Mutating a nanobody against antirestriction protein ArdC

A tryptophan on a strand near the C-terminus is the landmark of this site on antirestriction protein ArdC from Litorivivens (the sequence may cover just one domain). Every structure and binding effect below was predicted by computer, and none was measured.

Target: MIRHFVLLKWNQTLSEEQLTTFNAAYAALPEQVTSIRNIAHGPDKQFYPGNYDYVLMLDFDNKADLDDYVASPAHAELLEKVVGPFLEGWAIAQIEI

Starting nanobody: QVQLVESGGGLVQAGGSLRLSCAASGSIDKIVRMGWYRQAPGKERELVAAIISDGSTNYADSVKGRFTISRDNAKNTVYLQMNSLKPEDTAVYYCNFKVIIRENGLLFLGRYWGKGTPVTVSS

The two are predicted to dock like this:
């Protein structure tokens, strides 16, 4: 199983409405991409200095299923309209579990 | 693979105008955000203006009403019209693009900077 992590840093303070929109878009991903085995997402708890602002975790059976997500219309919409315009920085990583 | 080229900088008298251009070349699937930043000597790089895919704009307070960001999506080009220039506007101006790159059908975010174009406003 492949665990995919996404860490996001915002370029501005988000409104409550913007954050609600982002939370809803991520919550809808499993319905749009059926290969997603597990999901977790939400604002970072800000426990330590230097933390990112938002986290997404997705599990897939293998790399091919991860690639299908990365190529998907759902992913494209996230990048173009939902989170991309508001990003200062981002990081991604994958591990095998 | 993506290259940004700025133009239009130079020396100008206070109260004058300049128009900066920045064109992107290379493999771009979609442009998410185009922006202008500046860095004066001894200062941190700061946002001047940005325009996002829906056409919404954002300006630094110090330039509102004097500077206008615009774009030509067909040419992957962003512009900055700078009017009523002040000596405090003296800096190196950088364009920045946030883009979606398609590689073998896979979509990734990319962020690219231009090399910078110097602007000097003399009193």
């Amino acid at each position: 199983m492949i665990r995919h992590f996404v860490l996001l840093k915002w370029n501005q303070t988000l409104s409550e409405e913007q954050l609600t929109t982002f939370n809803a878009a991520y919550a809808a991903l499993p319905e749009q991409v059926t290969s997603i085995r597990n999901i977790a997402h939400g604002p970072d708890k800000q426990f330590y200095p230097g933390n990112y602002d938002y986290v997404l975790m997705l599990d897939f059976d293998n790399k091919a299923d991860l690639d299908d997500y990365v190529a998907s219309p759902a992913h494209a919409e996230l990048l173009e309209k939902v989170v991309g315009p508001f990003l200062e920085g981002w990081a991604i990583a994958q591990i095998e579990i | 693979q993506v290259q940004l080229v700025e133009s239009g900088g130079g020396l100008v008298q206070a109260g004058g105008s300049l128009r900066l251009s920045c064109a992107a070349s290379g493999s771009i699937d979609k442009i998410v955000r185009m922006g202008w930043y500046r860095q004066a000597p001894g200062k941190e790089r700061e946002l001047v203006a940005a325009i996002i895919s829906d056409g919404s704009t954002n300006y630094a307070d110090s330039v509102k009403g004097r500077f206008t960001i615009s774009r030509d999506n067909a040419k992957n080009t962003v512009y900055l019209q700078m009017n009523s220039l002040k000596p405090e506007d003296t800096a190196v101006y950088y364009c920045n693009f946030k883009v979606i790159i398609r590689e073998n059908g896979l979509l990734f975010l990319g962020r690219y900077w231009g090399k910078g174009t110097p602007v000097t406003v003399s009193s």

Numbering runs sequentially along each chain rather than following an antibody scheme. In the starting model, the nanobody's CDR3 reached from target Trp90 to a helical surface bearing Val70, Ala76 and Leu79, while CDR1 and CDR2 together covered target Glu80 and the loop at Pro85. Each mutant was made from, and compared with, the best design at that point, called the parent sequence.

1. Consider Leu106→Lys in CDR3. Relative to the parent sequence, predicted affinity was sharply lowered. The leucine had rested against target Asp67 and Val70, and the mutant could not be placed reliably. Although lysine might in principle pair with the aspartate, a branched hydrocarbon beside the valine was apparently worth more.

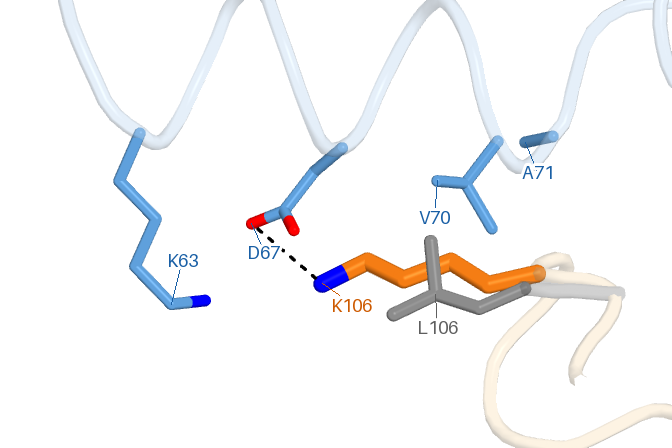
Leu106→Lys, with the old side chain in gray, the new one in orange, and target Lys63, Asp67, Val70 and Ala71 in blue. Here and below, any dashes link polar atoms that lie close in one sampled model; the text goes by what most predictions agree on, which may be fewer bonds.

2. The mutation evaluated here was Lys30→Ile in CDR1, and it gave a much looser predicted binder than the parent sequence. Lys30 had lain along target Glu80 and formed a salt bridge with it. No dependable complex emerged for isoleucine, which probably suits this acidic spot poorly because its side chain offers neither charge nor hydrogen bonding.

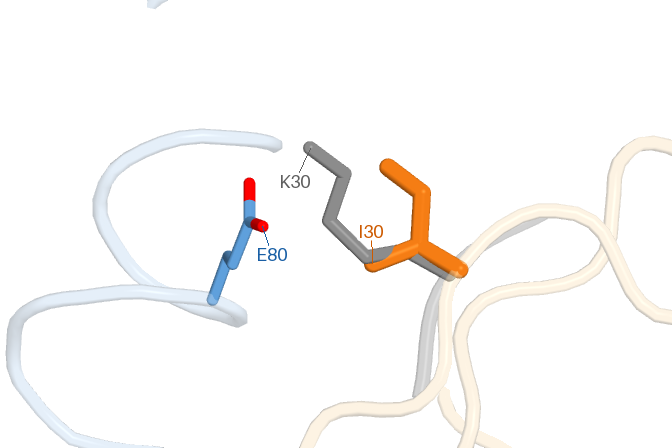
Lys30→Ile beside target Glu80.

3. Against the parent sequence, Leu106→Phe was predicted to leave the nanobody a far poorer binder. Phenylalanine kept the position hydrophobic, yet the binding mode became uncertain. This suggests that shape matters against target Asp67 and Val70, where a flat, rigid ring may not fit as leucine did.

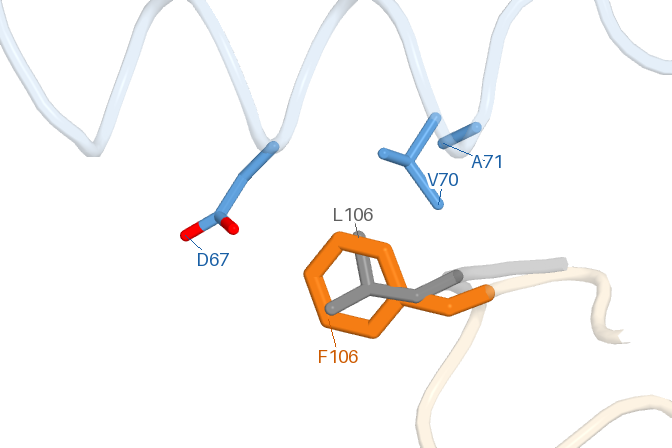
Leu106→Phe with target Asp67, Val70 and Ala71.

4. In the case of Leu109→Tyr, expected affinity decreased steeply. This CDR3 leucine had touched both Leu79 and Trp90 of the target, spanning helix and strand. The mutant's own contacts were unresolved, but tyrosine plausibly brought too much bulk, or an unsatisfied hydroxyl, into a greasy patch.

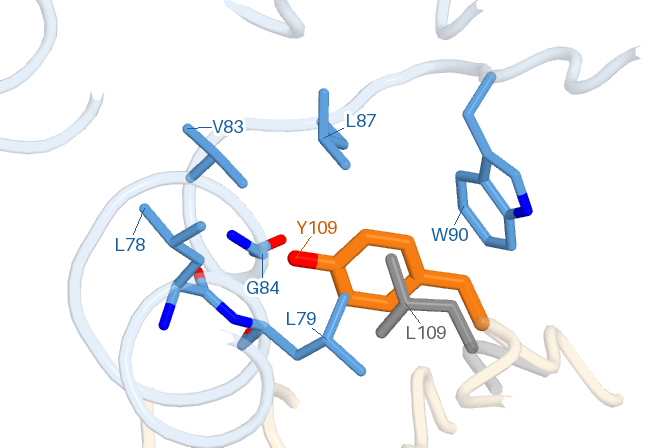
Leu109→Tyr overlaid on the parent's pose, near target Leu79, Leu87 and Trp90.

5. With Phe108→Leu in CDR3, the modelled association seemed to deteriorate badly. The ring had leaned on target Val70, and without it no trustworthy arrangement was found. Leucine may be too small to cover that surface or to support the loop's shape.

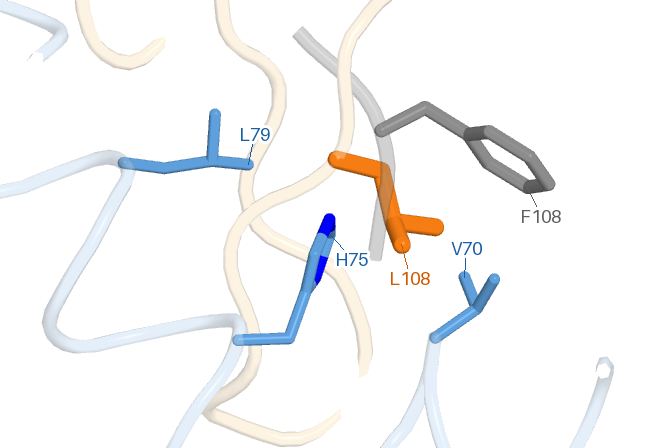
Phe108→Leu with target Val70, His75 and Leu79.

6. Consider Lys98→Ile + Leu106→Ile, both in CDR3. Computed affinity fell below that of the parent sequence. Lys98 had hydrogen-bonded to the target backbone at Gly84 and Leu87 while lying against Trp90, and Leu106 had met target Asp67 and Val70. Isoleucine removes the amine at one position and shifts the branch point at the other. With no reliable structure, either could have been responsible.

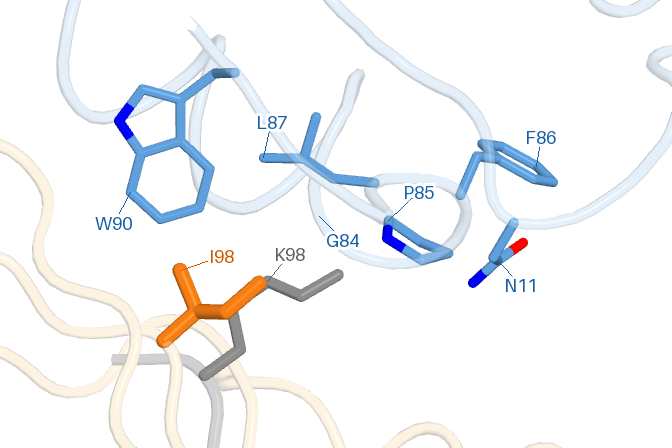
Lys98→Ile among target Gly84, Pro85, Leu87 and Trp90.

7. It was Lys30→Asn that came next, and the result was a looser predicted binder than the parent sequence. Short, neutral asparagine cannot reproduce the salt bridge to target Glu80, and the mutant's placement was uncertain. The loss was smaller than with isoleucine, perhaps because a polar group is more comfortable beside a carboxylate.

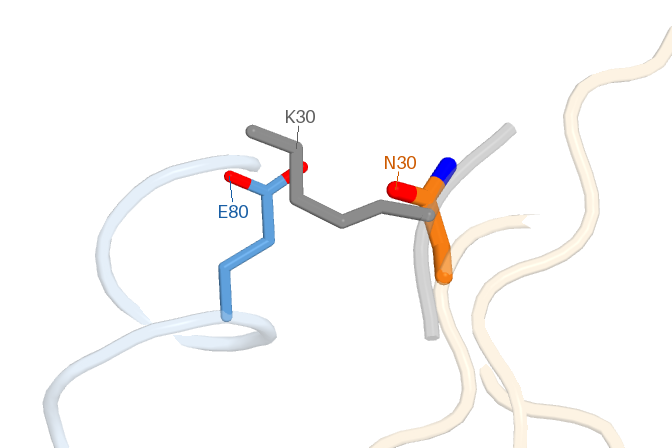
Lys30→Asn beside target Glu80.

8. Compared with the parent sequence, Gly105→Leu was predicted to make a much poorer binder. This CDR3 glycine had only grazed target Ala71, and the mutant gave no clear binding mode, so contacts explain little. The loop may need glycine's backbone freedom or simply lack room for a side chain.

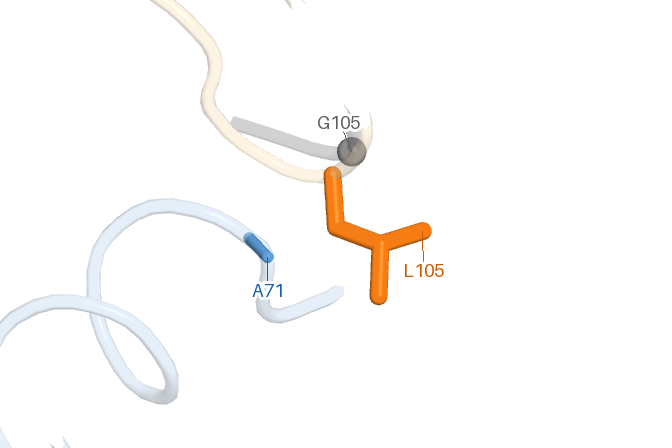
Gly105→Leu next to target Ala71.

9. When Lys98→Phe + Leu106→Asn was introduced, predicted affinity decreased greatly. Phenylalanine cannot donate lysine's hydrogen bonds to the target's Gly84 and Leu87, while asparagine puts a polar amide where leucine had covered target Val70. The complex could not be modelled with confidence, and the two effects cannot be separated.

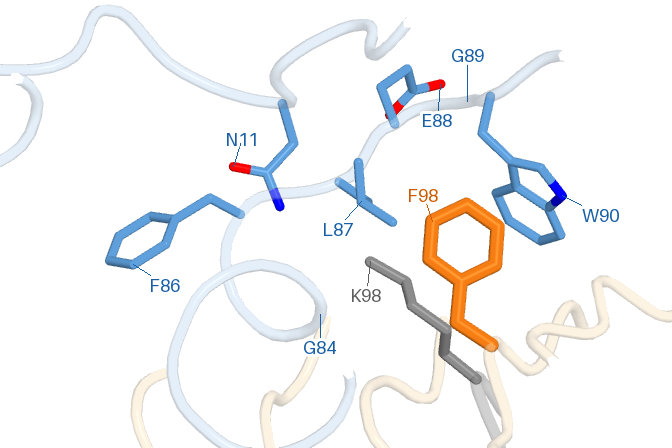
Lys98→Phe with target Gly84, Leu87, Glu88 and Trp90.

10. With Val32→Tyr + Ile52→Asp, computed binding appeared to weaken severely. Val32 in CDR1 had nestled against target Glu80, Gly84 and Pro85, and Ile52 in CDR2 had touched the same proline. The mutant had no convincing placement. Crowding by the tyrosine and a charge against the proline's nonpolar ring are both plausible causes.

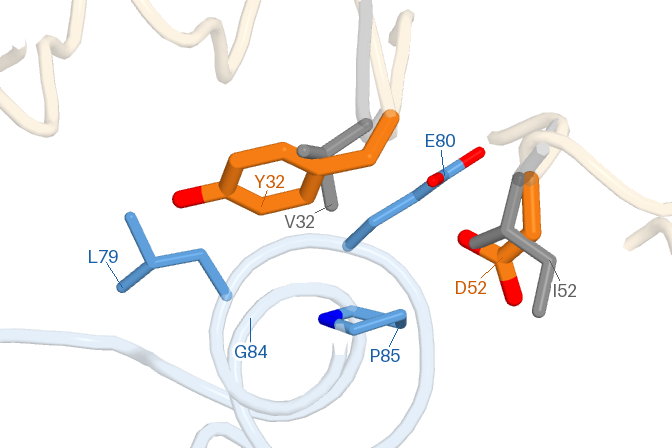
Val32→Tyr + Ile52→Asp superimposed on the parent's pose, with target Glu80, Gly84 and Pro85.

11. Take Leu109→His. Relative to the parent sequence, predicted affinity was greatly lowered, and the packing on target Leu79 and Trp90 gave way to an uncertain complex. Histidine is smaller than tyrosine but likewise a ring with polar atoms, so the two results together point to a preference for an aliphatic side chain.

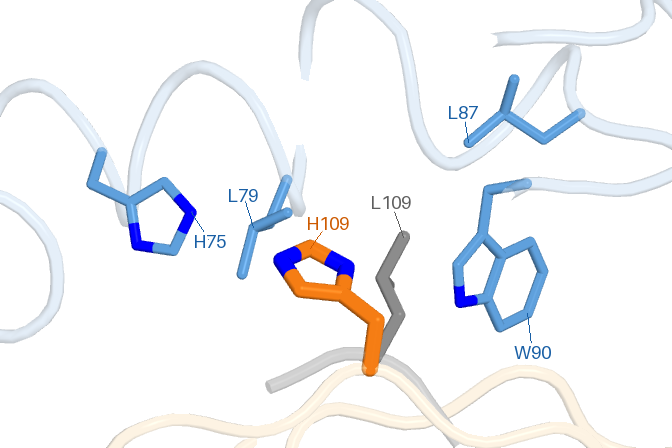
Leu109→His laid onto the parent's pose, with target His75, Leu79, Leu87 and Trp90.

12. The pair under evaluation was Lys30→Arg + Leu107→Val, and it produced a tighter predicted binder than the parent sequence. Arginine preserved the packing and salt bridge with target Glu80. In CDR3, valine retained both the main-chain hydrogen bond to target Val70 and the contact with Ala76. Since the partners stayed the same, they do not explain the gain. The broader guanidinium group may engage the glutamate better, or β-branched valine may steady the loop. Both mutations were carried forward.

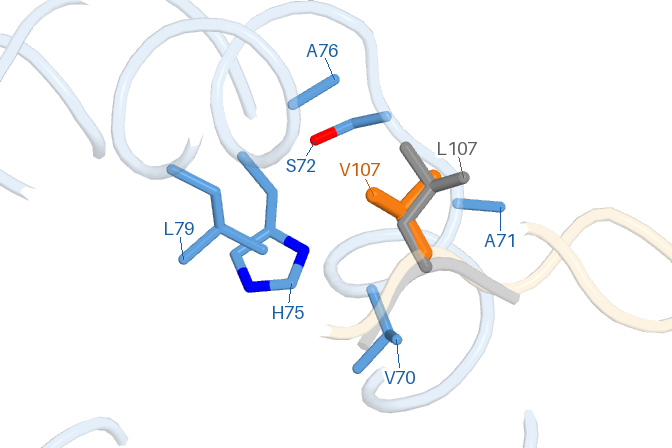
Leu107→Val with target Val70, His75 and Ala76.

13. Against the new parent sequence, Phe108→Met was predicted to leave a far weaker binder. The ring's contact with target Val70 again gave way to an unresolved complex. As neither flexible methionine nor branched leucine could stand in, the size or rigidity of the aromatic ring probably matters.

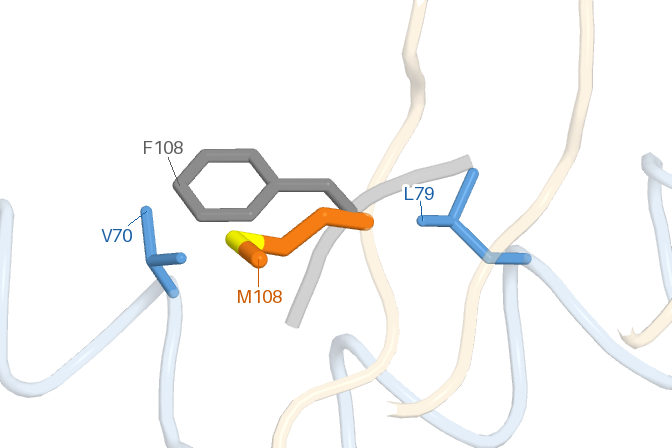
Phe108→Met near target Val70 and Leu79.

14. In the case of Arg30→Thr + Ser53→Asn, expected affinity stayed roughly put. Thr30 still touched target Glu80 but made no salt bridge, while Asn53 in CDR2 hydrogen-bonded to the backbone of that glutamate, a residue the serine had only brushed. Elsewhere, binder Arg33 gained a contact with target Asn11 and a salt bridge to Glu88, and binder Tyr37 also hydrogen-bonded to Glu88. Binder Lys98 and Arg111 lost their bonds to the target backbone. The gains may have offset the losses, making the Glu80 salt bridge replaceable. The parent sequence was kept.

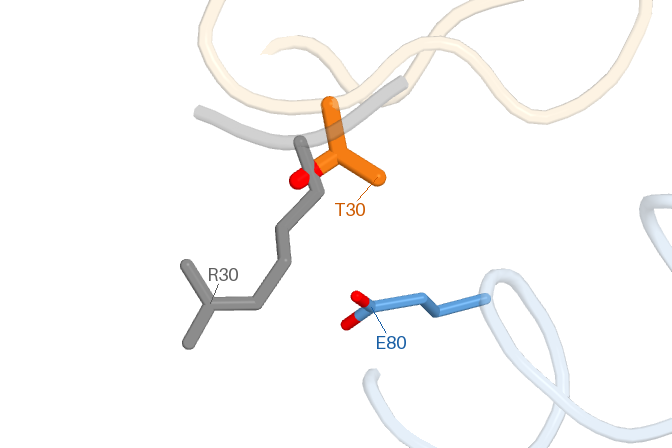
Arg30→Thr beside target Glu80.

15. With Arg30→Tyr + Leu106→Met, the modelled association seemed to deteriorate markedly. The mutant gave up both the charge facing target Glu80 and the branched side chain on target Asp67 and Val70, and its orientation was unclear. Each position had already been sensitive alone, so neither mutation can be singled out.

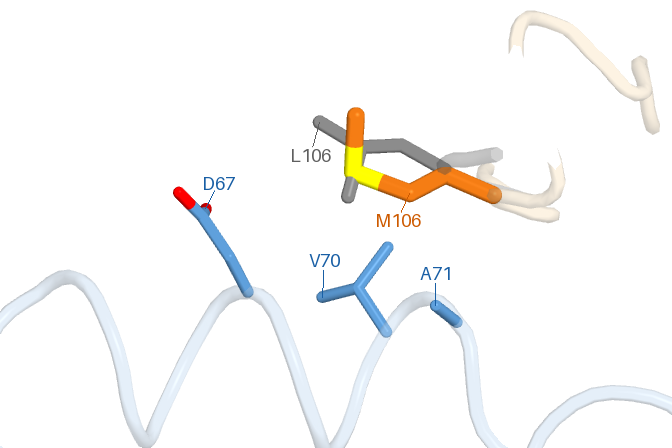
Leu106→Met with target Asp67, Val70 and Ala71.

16. Consider Leu106→Trp + Gly110→Phe. Computed affinity dropped far below that of the parent sequence. Leu106 had fitted against target Asp67 and Val70, whereas Gly110 had scarcely reached target Trp90. No credible complex resulted, and either large ring could have crowded the interface or reshaped CDR3.

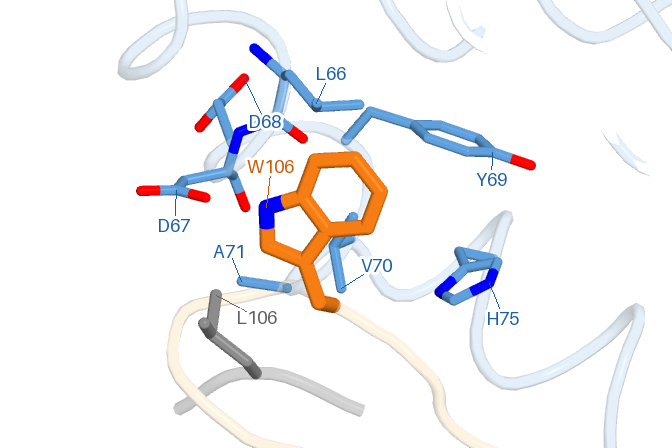
Leu106→Trp overlaid on the parent's pose, with target Asp67, Val70 and Ala71.

17. It was Val32→Ala + Arg111→Asp that was tested next, and the nanobody was predicted to bind more tightly than the parent sequence. Alanine kept valine's contacts with target Glu80, Gly84 and Pro85. In CDR3, Asp111 stayed against target Trp90 but lost arginine's hydrogen bond to the Glu88 backbone. Binder Lys98 released the backbone of target Gly84 and Leu87, binder Arg33 took up a bond to the Leu87 backbone, and framework Tyr37 gained packing and a hydrogen bond with target Glu88. A smaller side chain or the charge reversal may have let the nanobody settle differently. Both mutations entered the parent sequence.

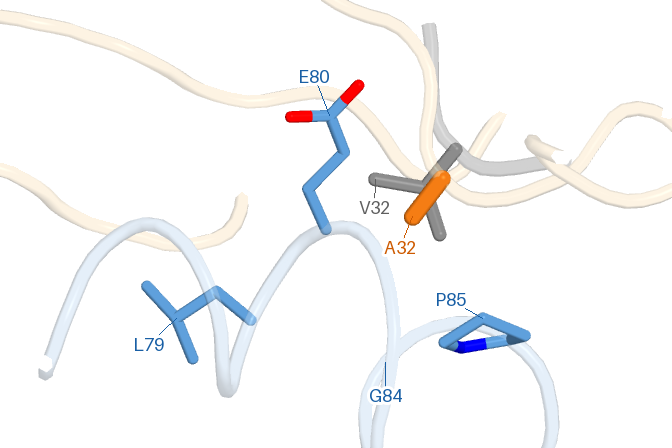
Val32→Ala with target Glu80, Gly84 and Pro85.

18. Against the parent sequence, Val107→Asn was predicted to leave binding essentially unchanged. Asparagine kept the main-chain hydrogen bonds to target Val70 and His75 and the contact with Ala76, adding side-chain bonds to the backbone of Val70 and Ala71. Packing elsewhere showed both gains and losses. The new bonds may only have repaid the cost of stripping water from the amide, and valine was retained.

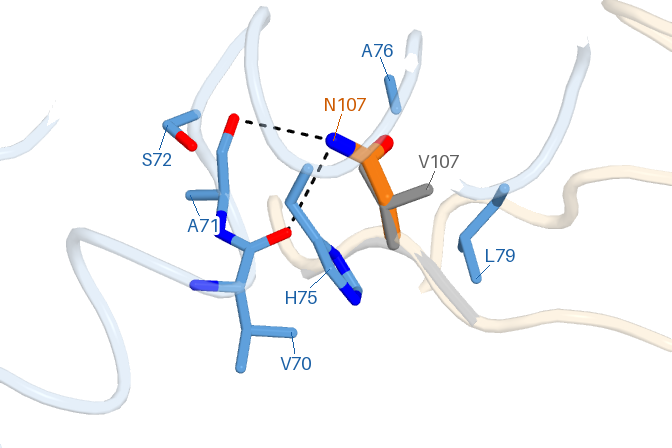
Val107→Asn with target Val70, Ala71, His75 and Ala76.

19. When Arg33→Ser was made in CDR1, predicted affinity increased. Arginine had hydrogen-bonded to the target backbone at Pro85 and Leu87, whereas serine kept only the packing against Pro85. Framework Tyr37 moved its hydrogen bond from target Glu88 to Asn11, which it now also lay against, and binder Ile52 reached target Phe86. Removing a long side chain probably let its neighbours fit more closely. The mutation was kept.

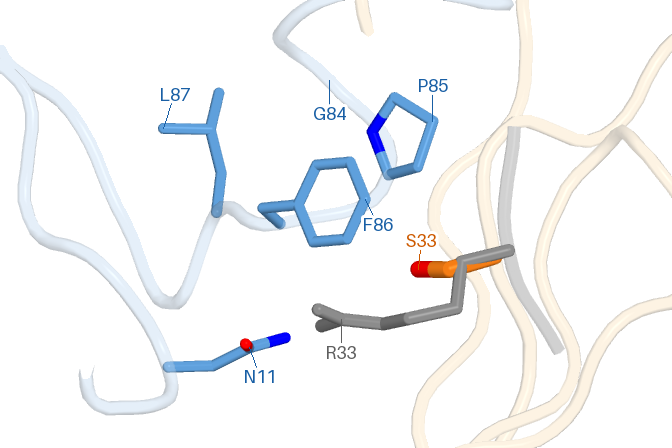
Arg33→Ser with target Asn11, Pro85, Phe86 and Leu87.

The best design overall carried Lys30→Arg + Val32→Ala + Arg33→Ser + Leu107→Val + Arg111→Asp. It was predicted to bind far better than the starting nanobody, through a confidently modelled interface.

Final nanobody: QVQLVESGGGLVQAGGSLRLSCAASGSIDRIASMGWYRQAPGKERELVAAIISDGSTNYADSVKGRFTISRDNAKNTVYLQMNSLKPEDTAVYYCNFKVIIRENGLVFLGDYWGKGTPVTVSS

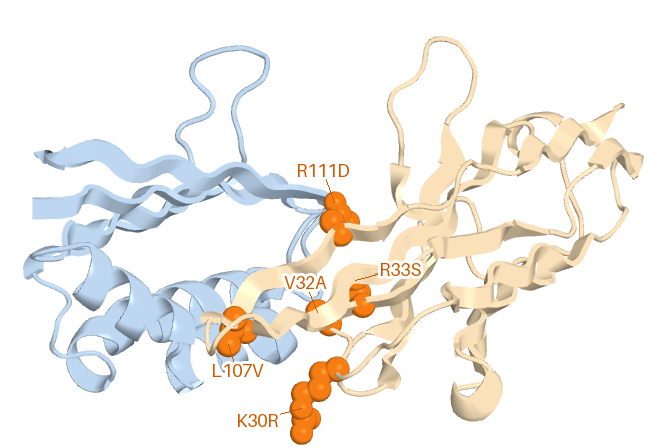
The final complex, with the target in pale blue, the nanobody in pale orange and the side chains that differ from the start as orange spheres.

For this target, the predictions favor a precisely shaped hydrophobic CDR3: Leu106 and aromatic Phe108 on target Val70, and aliphatic Leu109 against target Leu79 and Trp90. Binder Ile100, never varied, also covers Leu79. Position 107 is more permissive, probably because it bonds through its main chain, and valine and asparagine served about equally.

Opposite target Glu80, the models favor a positive residue at binder position 30, although threonine was tolerated alongside Asn53. Around target Pro85 they favor small side chains at binder positions 32 and 33, with nonpolar Ile52 nearby. In the final model the framework joins in, with Tyr37 and Leu47 on target Asn11 and Arg45 pairing with target Glu88. Binder Lys98 and Asp111 both touch target Trp90, and the lysine looks worth keeping, though it was replaced only in double mutants.

The predictions argue against charge or rings at binder position 106, polar rings at 109, losing the ring at 108, bulk at 105 and a purely hydrophobic residue at 30. They also caution against chasing hydrogen bonds for their own sake, since fit appeared to matter more on this surface.